# Substitutions in a minibinder against a DUF3247 domain-containing protein

The target was a DUF3247 domain-containing protein.

Target sequence: MTQTAERVCISDAEIAHLEMLVTQLPDQARVELVLDDDSTMVGTVAVRPTVQTFIDPAGQEGVNGLLRIDDAADPSQLRWIWLDRIREVRRLDPVR

Starting binder sequence: SNKELRELLDSGDFGYIMIEAQEALDKKGNLDEKKVVKAAKKIFKKRELSEEVMMGVILEIFRQLGLKDEKQAKRILKNTIKAMAQ

All structures and outcomes here are a model's predictions, not laboratory measurements.

## Variant 1: Asp13His/Gly15Phe/Ile19Phe

In helix 2 of the starting binder, the first template, Asp13 hydrogen-bonded to the backbone of target Thr4. Binder Gly15 grazed target Leu66 and Trp80, while Ile19 lay against target Leu66, Trp80, Ile81 and Trp82. Predicted binding was greatly reduced, and the variant could not be placed reliably. Two added phenyl rings may have overcrowded this surface, though no substitution was isolated.

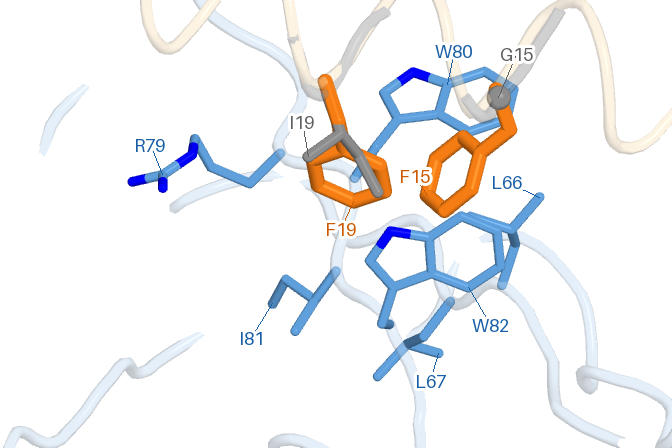
Ile19Phe and Gly15Phe laid onto the template's pose, with old side chains gray, new ones orange, and target Leu66, Leu67 and Arg79 to Trp82 blue. The close-ups each come from a single predicted structure, whose polar contacts are dashed; the discussion ignores those that don't recur across predictions.

## Variant 2: Met18Tyr

Binder Met18, in helix 2, rested against target Trp80. With tyrosine there, the design ranked far lower and its placement became uncertain. Flexible methionine probably fitted around the indole in a way that a rigid ring could not.

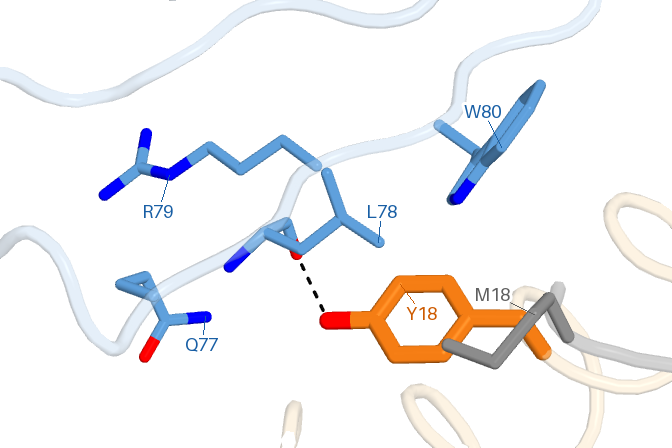
Met18Tyr with target Gln77, Leu78, Arg79 and Trp80.

## Variant 3: Lys3Arg

Lys3, in binder helix 1, had no consistent contact with the target. The modelled interaction got much stronger with arginine, and this variant became the template. Arg3 made no lasting contact either, but binder Tyr16 now reached target Glu6, and binder Lys42 reached target Pro57. The effect may have been indirect, and the contacts did not reveal how it arose.

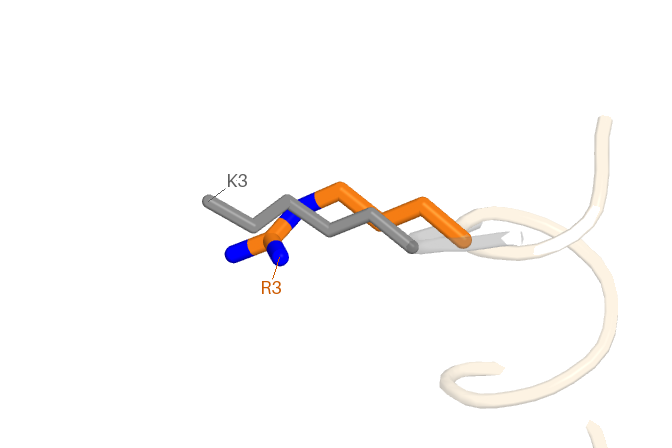
Lys3Arg, with no target residue close enough to draw.

## Variant 4: Lys46Gln

Binder Lys46, in helix 3, lay along target Met1 and hydrogen-bonded to Thr4 and the backbone of Thr2. Glutamine was predicted to be very harmful, leaving no dependable model of the complex. Being shorter and uncharged, it probably could not hold the target's N-terminal loop as lysine did.

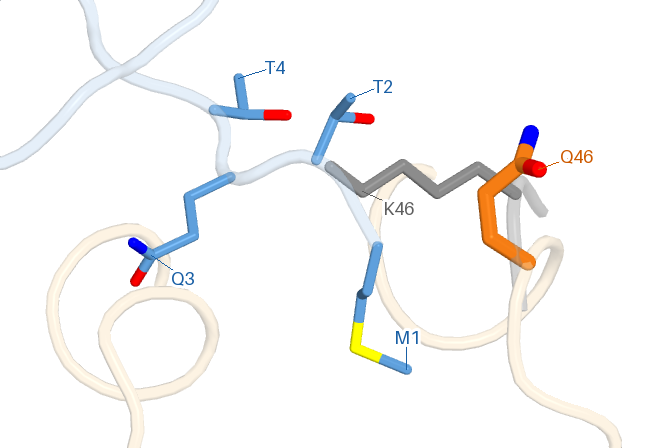
Lys46Gln with target Met1 to Thr4.

## Variant 5: Gly15Ser

Binder Gly15, in light contact with target Leu66 and Trp80, was now changed alone. Predicted binding was sharply reduced, and no trustworthy arrangement emerged. Helix 2 may pass too close to the target's strands here to admit even a small side chain.

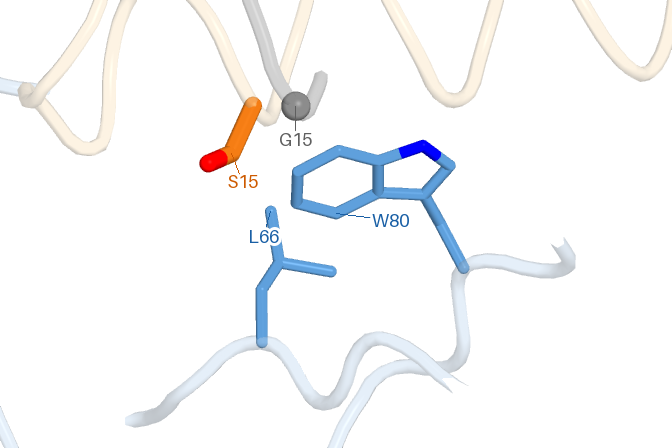
Gly15Ser with target Leu66 and Trp80.

## Variant 6: Tyr16Phe/Glu23Ile/Arg47Pro

In binder helix 2, Tyr16 contacted target Thr4, Ala5, Glu6 and Trp82, and Glu23 sat near the similarly charged target Glu6. Arg47, in helix 3, touched target Met1. The variant ranked far below the template and had no reliable placement. Proline may have distorted the helix beside Lys46, but the other substitutions could also have contributed.

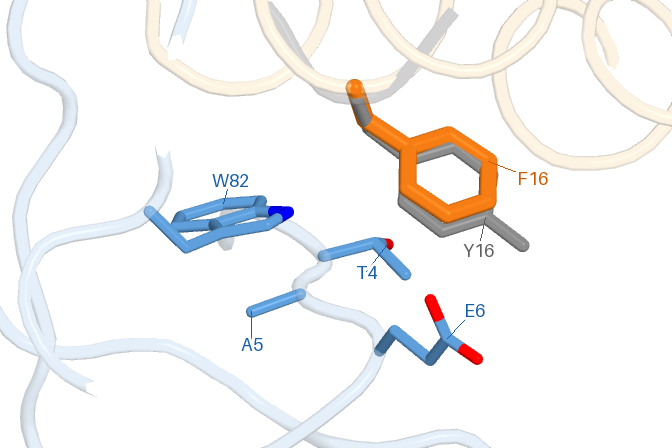
Tyr16Phe with target Thr4, Ala5, Glu6 and Trp82.

## Variant 7: Met18Val/Lys46Thr/Gln64Phe

Binder Met18 leaned on target Trp80, Gln64 in helix 4 hydrogen-bonded to that same tryptophan, and Lys46 held target Met1, Thr2 and Thr4. The modelled interaction got much weaker, and the new contacts were too uncertain to read. Disturbing both the Trp80 patch and the N-terminal contacts was a plausible cause.

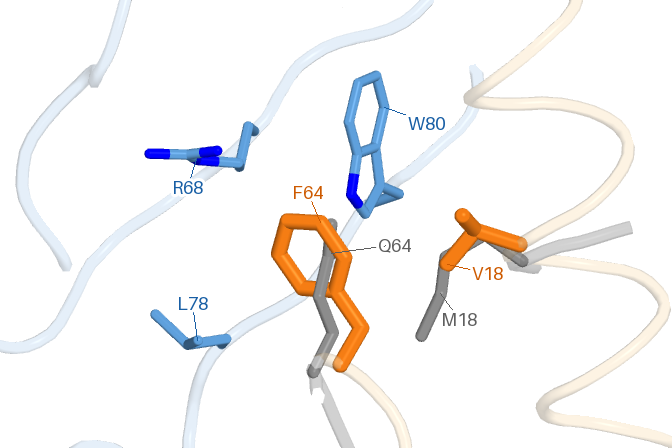
Gln64Phe and Met18Val with target Arg68, Leu78 and Trp80.

## Variant 8: Gln22Met

Gln22, in binder helix 2, lay against target Trp80 and hydrogen-bonded to its backbone. The substitution was predicted to be strongly harmful, and the binder's position became unclear. Methionine is similar in size but has no amide, which suggested that the hydrogen bond to the strand mattered.

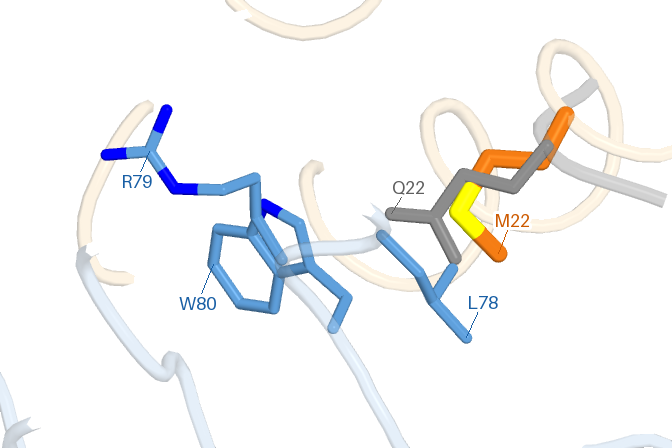
Gln22Met with target Leu78, Arg79 and Trp80.

## Variant 9: Gly15Pro/Tyr16Phe/Gln64Lys

Binder Gly15 skimmed target Leu66 and Trp80, Tyr16 bridged the target's N-terminal loop and Trp82, and Gln64 hydrogen-bonded to target Trp80. Predicted binding was again much reduced, with no credible complex. Proline could have crowded position 15 or bent helix 2, although its effect was not separated from the others.

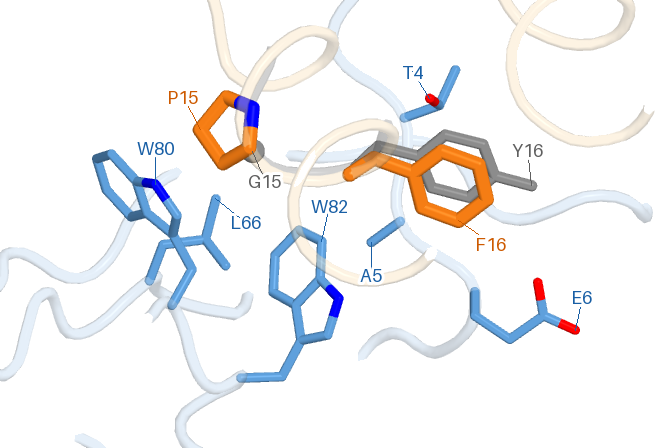
Tyr16Phe and Gly15Pro with target Thr4, Ala5, Glu6, Leu66, Trp80 and Trp82.

## Variant 10: Lys42Leu

Binder Lys42, in helix 3, touched target Thr4 and Pro57. The leucine variant ranked higher and became the template, retaining Lys3Arg. Leu42 only brushed Thr4, so added contact did not explain the gain. Leucine may instead have steadied the helix.

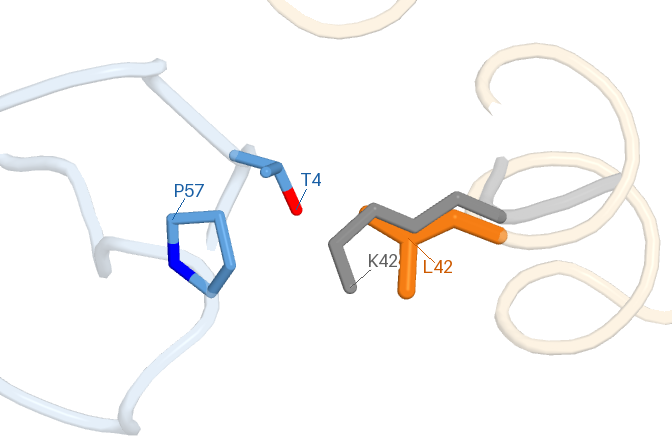
Lys42Leu with target Thr4 and Pro57.

## Variant 11: Asp32Asn

Asp32 sat in a binder loop without persistent target contact. Predicted binding was essentially unchanged, and the template was kept. Asn32 also stayed out of the interface. Binder Ile43 lost contact with target Thr4, and binder Arg47 with target Met1, apparently at little cost.

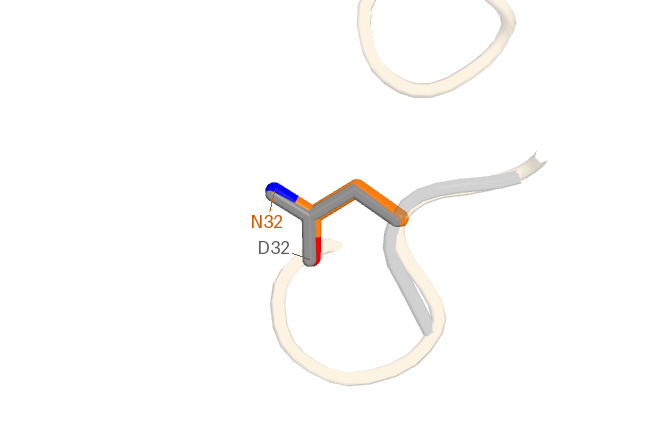
Asp32Asn, with no target residue within drawing range.

## Variant 12: Gly56Glu

Gly56, in binder helix 4, had no regular partner on the target. Glutamate was predicted to be harmless but offered no advantage and was not retained. It found no partner either, which probably explained the tolerance.

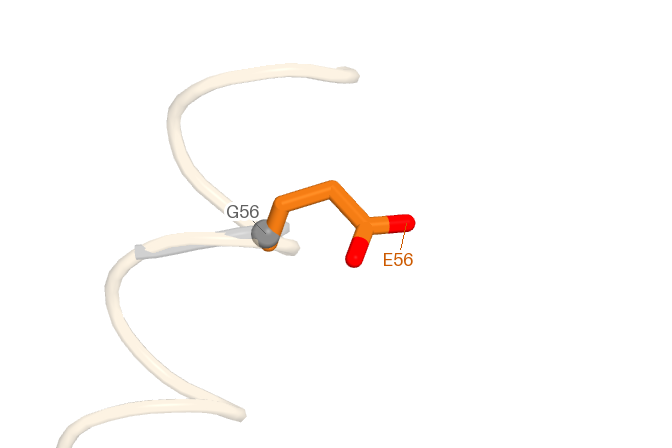
Gly56Glu, with no target residue near enough to show.

## Variant 13: Arg6Lys

Binder Arg6, in helix 1, lay outside the interface. The variant ranked about level with the template, which stayed in place. Lysine preserved the charge and likewise made no sustained target contact, so presumably little was disturbed.

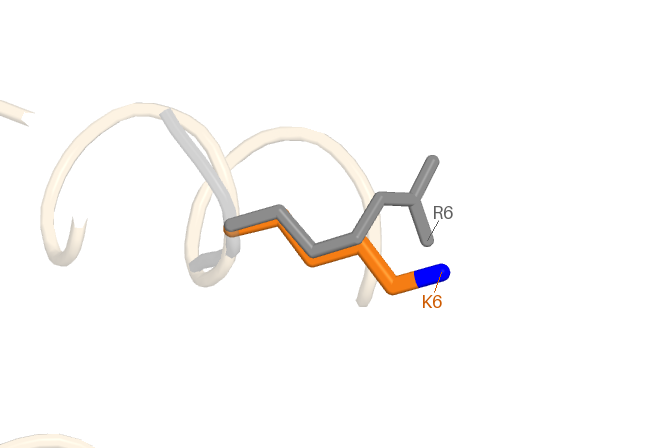
Arg6Lys, with no nearby target residue to draw.

## Variant 14: Glu20Lys/Asp32Asn/Leu49Pro

Binder Glu20, in helix 2, put a negative charge near target Glu6, while loop residues Asp32 and Leu49 did not engage the target. Predicted binding was improved, and all three substitutions entered the template. Lys20 formed a salt bridge with Glu6, and binder Arg47 lost contact with target Met1. Turning repulsion into attraction was the likeliest reason for the gain. Asp32Asn alone had been neutral, but a contribution from Leu49Pro could not be excluded.

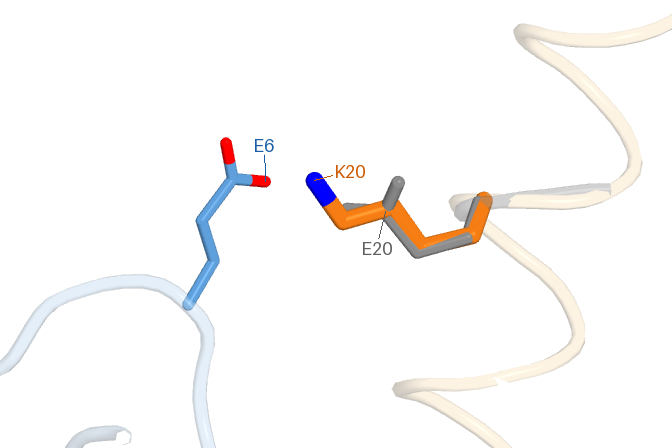
Glu20Lys with target Glu6.

## Variant 15: Lys46Ala

Binder Lys46 still contacted target Met1 and hydrogen-bonded to Thr2 and Thr4. With alanine, the modelled interaction got far weaker. Ala46 kept none of these contacts, and binder Gln22 lost touch with target Arg79. Together with the glutamine result, this suggested a need for lysine's reach and charged tip.

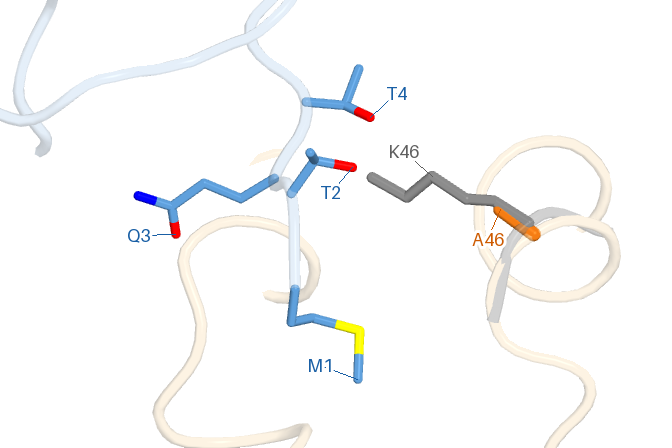
Lys46Ala with target Met1 to Thr4.

## Variant 16: Asp13Thr

Binder Asp13 lay against target Gln3 and hydrogen-bonded to the Thr4 backbone. The threonine variant ranked much lower. Thr13 lacked that bond and made only glancing contact with target Thr2 and Gln3. Binder Tyr16 also lost target Glu6 and Trp82, and binder Ile43 lost Thr4. The carboxylate probably helped position the target's loop for these other contacts.

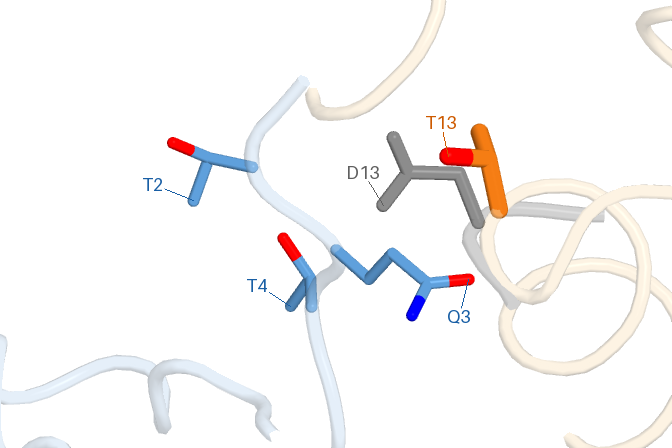
Asp13Thr with target Thr2, Gln3 and Thr4.

## Final design: Lys3Arg/Glu20Lys/Asp32Asn/Lys42Leu/Leu49Pro

Variant 14 was the best overall. It ranked far higher than the start, and its interface was predicted with confidence.

Final binder sequence: SNRELRELLDSGDFGYIMIKAQEALDKKGNLNEKKVVKAAKLIFKKREPSEEVMMGVILEIFRQLGLKDEKQAKRILKNTIKAMAQ

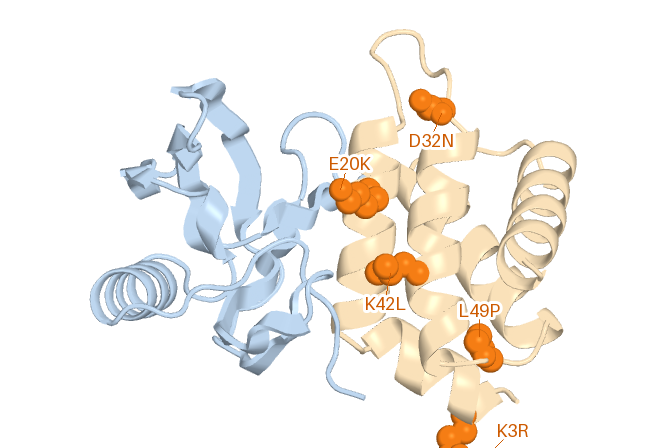
The final complex, with the target pale blue, the binder pale orange and side chains that differ from the start as orange spheres.

## What the predictions favor

The predictions favored a binder that held both the target's N-terminal loop and its strand around Trp80. The loop called for hydrogen-bonding partners, namely aspartate at binder position 13 and a long, charged lysine at 46, alongside a backbone bond from Gly12 to target Gln3. The strand was best met by glycine at 15, flexible methionine at 18 and a glutamine amide at 22.

Binder Ile19 added hydrophobic contact, Gln64 bonded to target Trp80, and aromatic Tyr16 spanned both patches, although none of these was changed alone. A positive charge at 20 appeared to suit target Glu6. Arginine at 3 and leucine at 42 were also favored, for less clear reasons.

The models argued against adding a side chain at 15, placing a bulky ring at 18, or giving up the hydrogen bonds at 13, 22 and 46.